# Tuning a nanobody against a Mesorhizobium DUF6894 protein

A methionine projects from a helix of the target, a DUF6894 domain-containing protein from an unclassified Mesorhizobium. With nonpolar residues on a neighboring strand, it forms a hydrophobic patch bordered by charged side chains. All structures and binding effects described here are computed, not measured in a laboratory.

Target sequence: MVRDVRATMTIYYFDVEENGELTPDRAGVECTDFNHAKKEAVRAIVDMTRDALPDGDHHELQLTVRDKSGAVVLEVTLNFDARSGSR

Starting nanobody: QVQLVESGGGLVQPGGSLRLSCAASGFNFSSYSMNWVRQPPGKGLEWVSGIDGETFTTTYADSVEGRFTIIRDNDKKMVYLQMTSLKTEDTAVYYCARVYVNGGVRIKLNEGQGTQVTVSS

This is the structural model for those sequences.
Amino acid sequence: MVRDVRATMTIYYFDVEENGELTPDRAGVECTDFNHAKKEAVRAIVDMTRDALPDGDHHELQLTVRDKSGAVVLEVTLNFDARSGSR
Amino acid sequence: QVQLVESGGGLVQPGGSLRLSCAASGFNFSSYSMNWVRQPPGKGLEWVSGIDGETFTTTYADSVEGRFTIIRDNDKKMVYLQMTSLKTEDTAVYYCARVYVNGGVRIKLNEGQGTQVTVSS
Repeated sequence: MVRDVRATMTIYYFDVEENGELTPDRAGVECTDFNHAKKEAVRAIVDMTRDALPDGDHHELQLTVRDKSGAVVLEVTLNFDARSGSR
Repeated sequence: QVQLVESGGGLVQPGGSLRLSCAASGFNFSSYSMNWVRQPPGKGLEWVSGIDGETFTTTYADSVEGRFTIIRDNDKKMVYLQMTSLKTEDTAVYYCARVYVNGGVRIKLNEGQGTQVTVSS
């Protein structure tokens, strides 16, 4: 069997909502497939959350991944909430 | 509470120079690449330049290479765009943008409100 081994890239759009502020992705990210896009979304949300800490008690972050048709194929959420007890 | 505030826009003659500034706050500035993007009248957004937060590696669109210089100051949390040899086609609203970069993946996260640059005789 002879196969064409050219890599096929798929574009996904990574919308970011940080503390209620939505930033739509107009440019898109080229990925090899959905699993690649999912891994990158998880990596990004973890990195961004780590970078925001420890400067506050609350941080809300959601990445919404859309395909080229505009359909939502993944939502990743990572929220941080630290509450101090009475001292 | 991420804020990007652009300034320094104005009216300038062809061949002139202008320096744009972007004040950043509300995030770990050095962890992100920073871009300048622009929107000419009646057109979509066009990437202009980028600078890495750690290596300070700079990149430029072909249309501005050799004329524009992107600079960052991590201590002051500032990004600058030094523009020289300005042309009428450089007329646009210029936006500063925070960009996540890792493993070859780039995600534009935030843009400021923009600053108007008008190049006209």

Numbering is sequential along each chain and follows no antibody scheme. The nanobody's third complementarity-determining region (CDR3) makes most of the starting contacts, spanning the target's strands and the helix bearing Met48. Each variant is built from and compared with the working design, the best sequence so far.

## Leu109Gly

Replacing Leu109, late in CDR3, with glycine is predicted to impair binding severely. The leucine rests against target Val16 and Met48 and makes a backbone hydrogen bond to Thr23. With glycine, no reliable bound arrangement emerges, perhaps because nonpolar surface is lost and the backbone becomes more flexible. Leu109 stays.

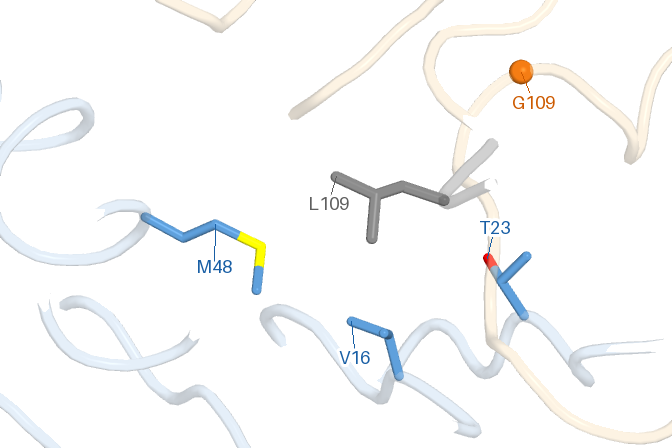
Leu109Gly laid onto the earlier pose near Val16, Thr23 and Met48, with the old side chain gray, the new residue orange and target residues blue. The close-ups each come from a single predicted structure, whose polar contacts are dashed; the text follows the consensus of the predictions, so the two can differ.

## Ile107Thr

Predicted binding is much weaker with Ile107Thr in CDR3. Isoleucine lies against the ring of target Phe14, whereas the threonine variant cannot be placed with confidence. Threonine keeps the branched shape but is smaller and more polar, probably a poor match for an aromatic surface. Isoleucine is retained.

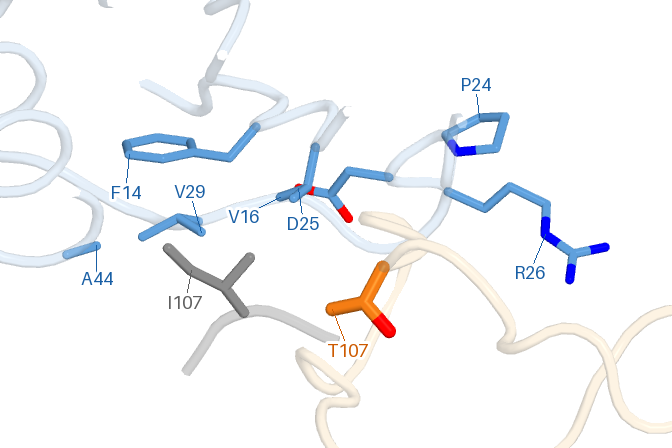
Ile107Thr laid onto the earlier pose, near target Phe14, Val16 and Val29.

## Tyr100Val

The CDR3 replacement Tyr100Val is expected to reduce affinity and is set aside. Tyrosine contacts Ala44 and Asp47 on the target helix and hydrogen-bonds to Asp47. The shorter valine, lacking a hydroxyl, keeps only Ala44. Elsewhere, nanobody Tyr32 meets target Asp51 and nanobody Gln39 hydrogen-bonds to target Arg26, but nanobody Lys108 also brings a like charge near that arginine.

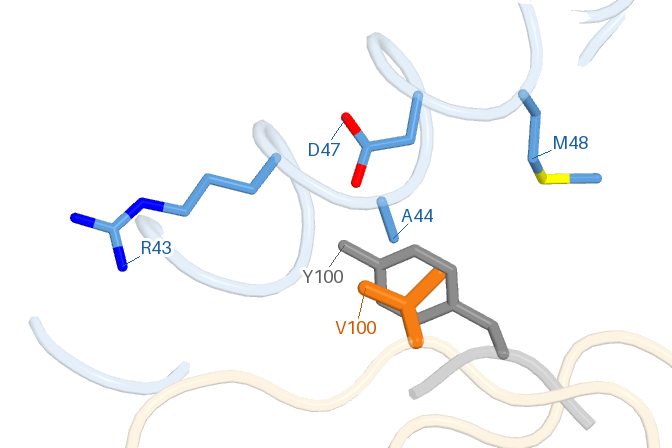
Tyr100Val beside target Arg43, Ala44, Asp47 and Met48.

## Arg106Tyr

Arg106Tyr is predicted to be neutral. Either side chain only grazes target Val29, which may explain why this CDR3 position tolerates such different chemistry. Nanobody Tyr100 switches its hydrogen bond from target Asp47 to Glu40, which nanobody Asn102 also engages, with no evident net benefit. The working design keeps arginine.

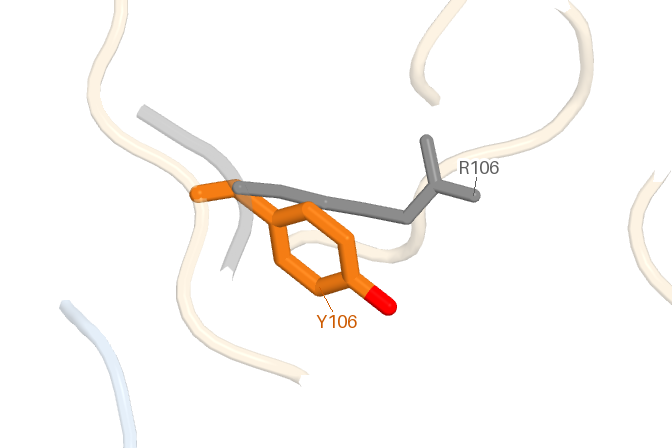
Arg106Tyr, with no target residue close enough to draw.

## Leu109Glu

Glutamate in place of nanobody Leu109 is predicted to diminish binding greatly, and is rejected. The variant has no dependable docked position. A carboxylate between target Val16 and Met48 would have to shed water without gaining a charged partner. Together with the glycine result, this suggests a need for nonpolar bulk.

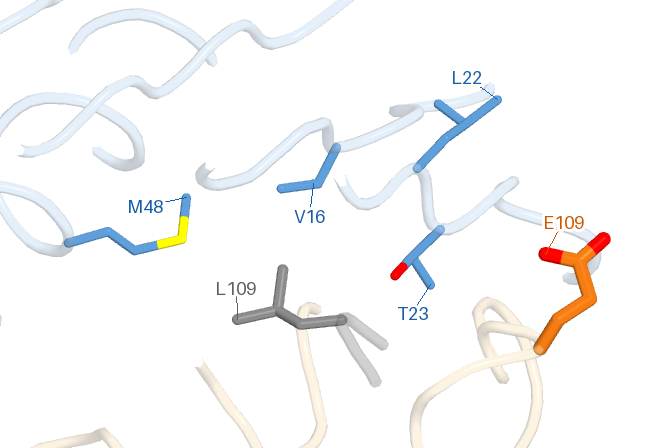
Leu109Glu laid onto the earlier pose, near target Val16, Leu22, Thr23 and Met48.

## Glu54Lys and Val105Ile

Together, Glu54Lys in CDR2 and Val105Ile in CDR3 are predicted to improve binding, and both enter the working design. Isoleucine touches target Val29 and Glu40, as valine does, and may fill that space more fully. Position 54 makes no lasting contact in either form, although a positive charge could suit this largely acidic site from a distance. Neither replacement can be credited alone.

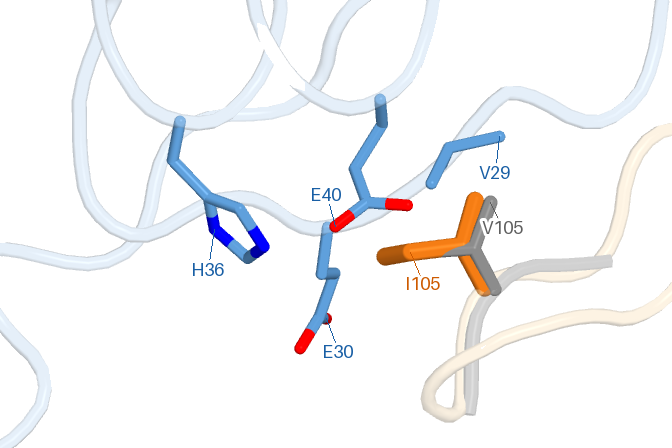
Val105Ile among target Val29, Glu30, His36 and Glu40.

## Asn102His

Predicted binding is essentially unchanged by Asn102His in CDR3. Asparagine leans on target Arg43 and hydrogen-bonds to Asp47. Histidine keeps the packing but bonds to Glu40 and Arg43 instead, apparently an even exchange of polar interactions. Asparagine remains.

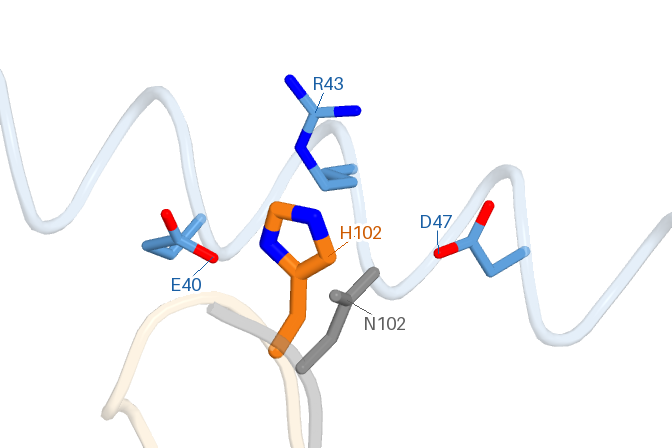
Asn102His beside target Glu40, Arg43 and Asp47.

## Leu109Gly with Lys54 and Ile105 present

In the updated working design, Leu109Gly is again predicted to be strongly deleterious. Removing the side chain that covers target Val16 and Met48 leaves no credible model of the complex. Lys54 and Ile105 do not compensate, so leucine is kept.

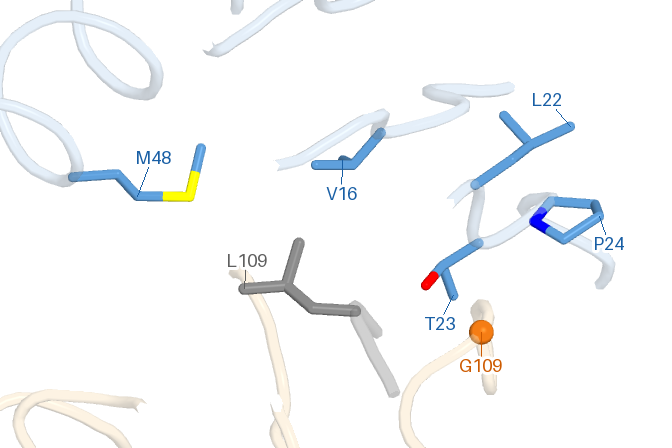
Leu109Gly laid onto the earlier pose, near target Val16, Thr23, Pro24 and Met48.

## Tyr32Asn

Tyr32Asn, in CDR1, is expected to enhance affinity and is carried forward. Tyrosine touches target Met48, while asparagine has no persistent partner. However, nanobody Ile107 now reaches Met48, and nanobody Asn28 hydrogen-bonds to the backbone of target Asp51. Removing the ring may let the loops settle more favorably, even though Leu109 loses target Val16 and Lys54 approaches the like charge of target Arg50.

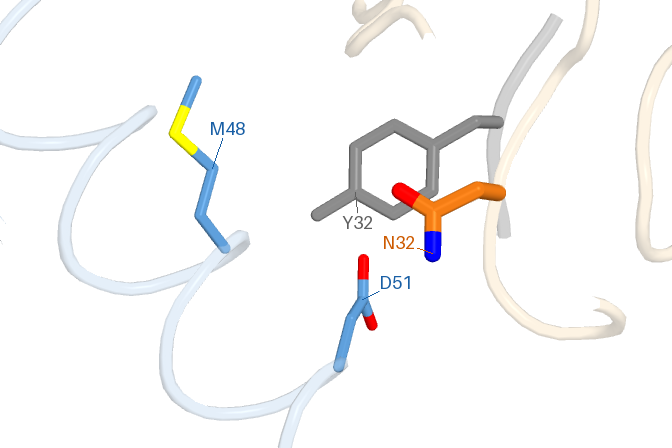
Tyr32Asn near target Met48 and Asp51.

## Thr57Ser

The CDR2 replacement Thr57Ser is predicted to be neutral. Neither residue engages the target consistently, so losing a methyl group probably leaves the interface undisturbed. Threonine stays.

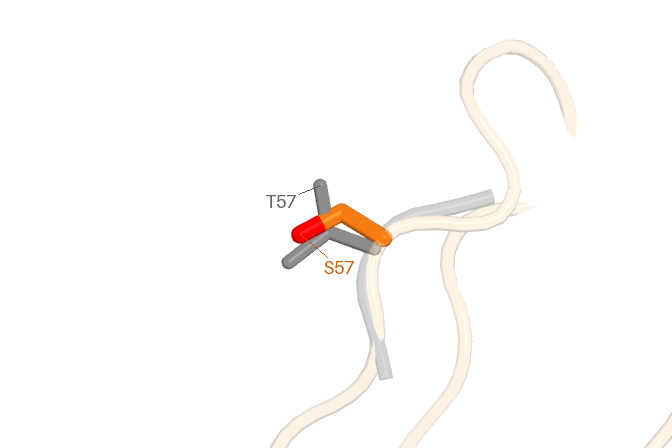
Thr57Ser, with no target residue near enough to show.

## Tyr100His and Ile107Thr

Combining Tyr100His with Ile107Thr makes predicted binding far weaker, and neither is adopted. In the working design, Tyr100 covers target Ala44, Asp47 and Met48, while Ile107 bridges Phe14 and Met48. With smaller, more polar residues at both positions, the nanobody's placement becomes uncertain. Ile107Thr alone is predicted to be damaging in the starting design, so histidine's share is unknown.

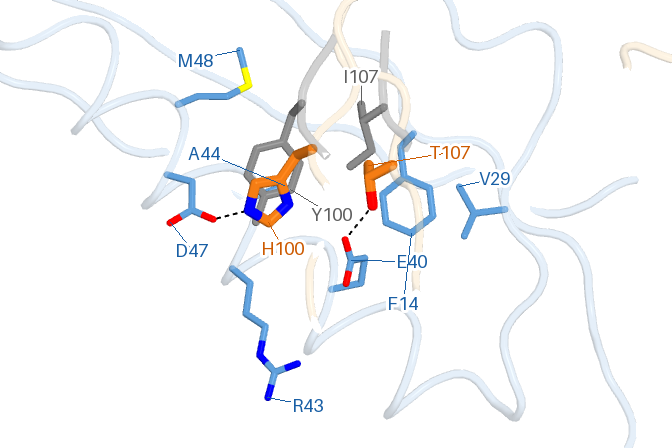
Tyr100His and Ile107Thr near target Phe14, Ala44, Asp47 and Met48.

## Ser31Lys

Ser31Lys, in CDR1, is predicted to boost binding and joins the working design. Both residues rest against target Asp51. Lysine brings a longer side chain and a complementary charge, a plausible advantage although no salt bridge appears. Nanobody Lys54 also no longer sits close to target Arg50, which may relieve repulsion.

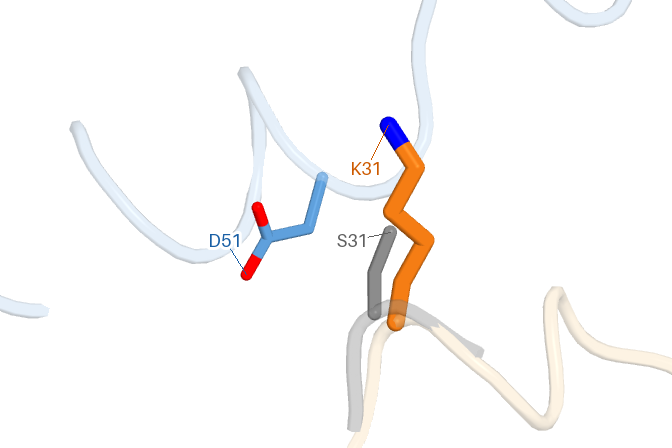
Ser31Lys beside target Asp51.

## Arg98Tyr

At the base of CDR3, Arg98Tyr is expected to reduce affinity sharply. Arginine forms a salt bridge with Glu18 on a target strand. Uncharged tyrosine cannot reproduce that pairing, a likely reason why the variant finds no well-defined position on the target. Arg98 is retained.

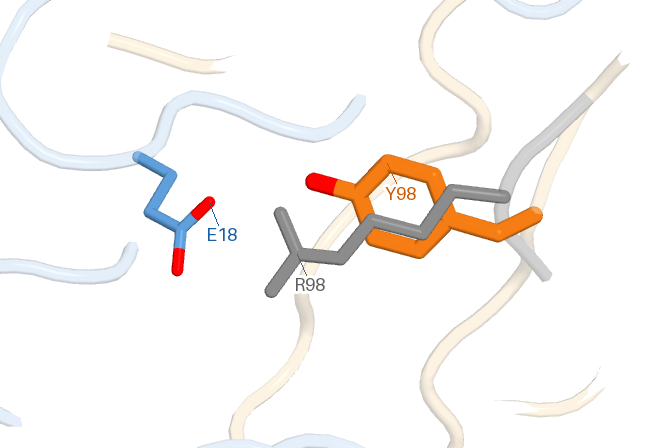
Arg98Tyr laid onto the earlier pose, beside target Glu18.

## Asn32Tyr

Restoring tyrosine at nanobody position 32 is predicted to impair binding greatly, so asparagine stays despite having no stable contact. The ring only brushes target Met48 and Asp51. Nanobody Leu109 regains target Val16 and Asn102 bonds to target Asp47, but Ile107 loses Met48. In both directions, the favored residue at position 32 coincides with Ile107 reaching Met48, suggesting an indirect effect.

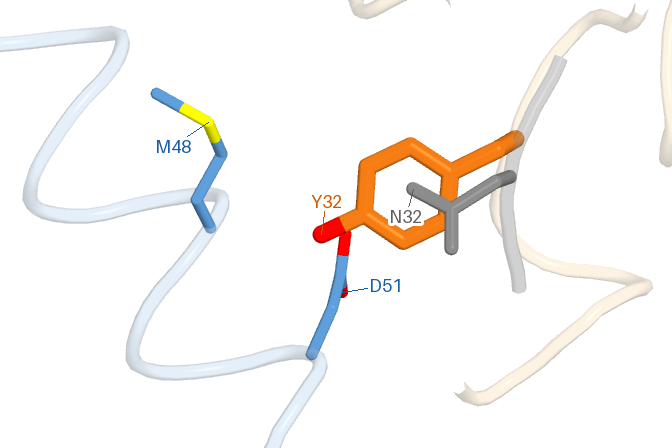
Asn32Tyr near target Met48 and Asp51.

## Tyr100Thr

Tyr100Thr is predicted to be highly deleterious and is discarded. Like valine, threonine holds on to target Ala44 alone, giving up the Asp47 hydrogen bond and the packing against Asp47 and Met48. Its hydroxyl presumably lacks the reach of tyrosine's. Nanobody Asn28 and Ile107 also lose target Asp51 and Met48, respectively. New contacts from Asn102 to target Arg43 and from Ile105 to target His36 do not make up the difference.

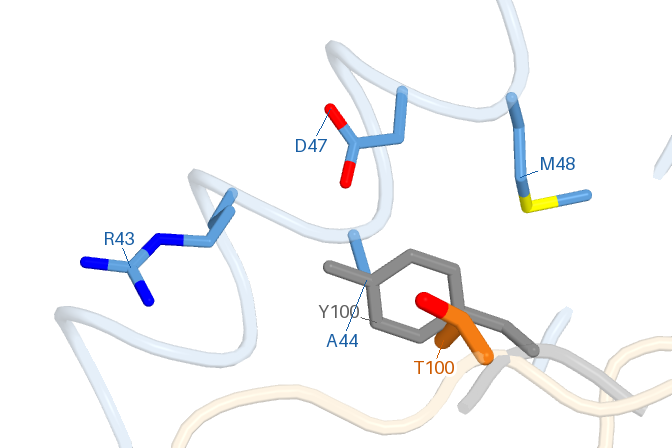
Tyr100Thr beside target Arg43, Ala44, Asp47 and Met48.

## Asn102Tyr and Ile105Asn

Predicted binding is much weaker when CDR3 carries both Asn102Tyr and Ile105Asn, and the pair is dropped. Beforehand, Asn102 only skims target Arg43 and Asp47, whereas Ile105 sits against Val29 and Glu40. The variant yields no trustworthy complex. Lost hydrophobic packing at 105, crowding at 102, or both could be responsible.

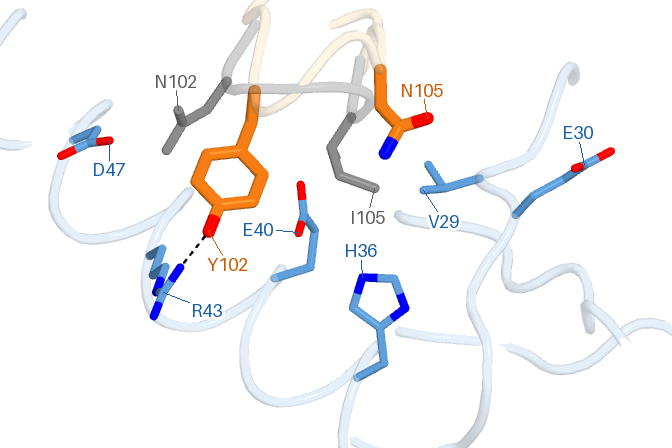
Asn102Tyr and Ile105Asn near target Val29, Glu40, Arg43 and Asp47.

## What the target wants from a binder

The best design carries Ser31Lys, Tyr32Asn, Glu54Lys and Val105Ile. Its predicted binding is far stronger than that of the starting nanobody, and its interface is modelled with moderate confidence.

Final nanobody: QVQLVESGGGLVQPGGSLRLSCAASGFNFSKNSMNWVRQPPGKGLEWVSGIDGKTFTTTYADSVEGRFTIIRDNDKKMVYLQMTSLKTEDTAVYYCARVYVNGGIRIKLNEGQGTQVTVSS

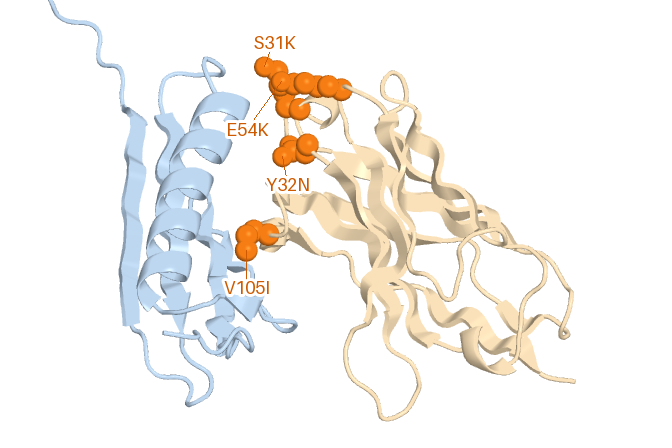
The final complex, with the target pale blue, the nanobody pale orange and side chains that differ from the start as orange spheres.

The predictions favor a hydrophobic CDR3 gathered around target Met48. Tyr100 provides a long aromatic side chain that also hydrogen-bonds to Asp47, Ile107 reaches across to Phe14, and Leu109 combines nonpolar packing with a backbone bond to Thr23. Ile105 extends this surface toward target Val29.

Around that core, they favor complementary charges: Arg98 against target Glu18 and Lys31 near target Asp51. Framework residues Leu45 and Glu111 contact target Arg26, and Asn28 bonds to the target backbone, though no variant tests these positions. At position 32, asparagine is preferred to bulky tyrosine, while positions 57, 102 and 106 tolerate the single replacements tried.

The changes to avoid, by these predictions, are shortening Tyr100, placing small or polar residues at 107 or 109, and removing the positive charge at 98.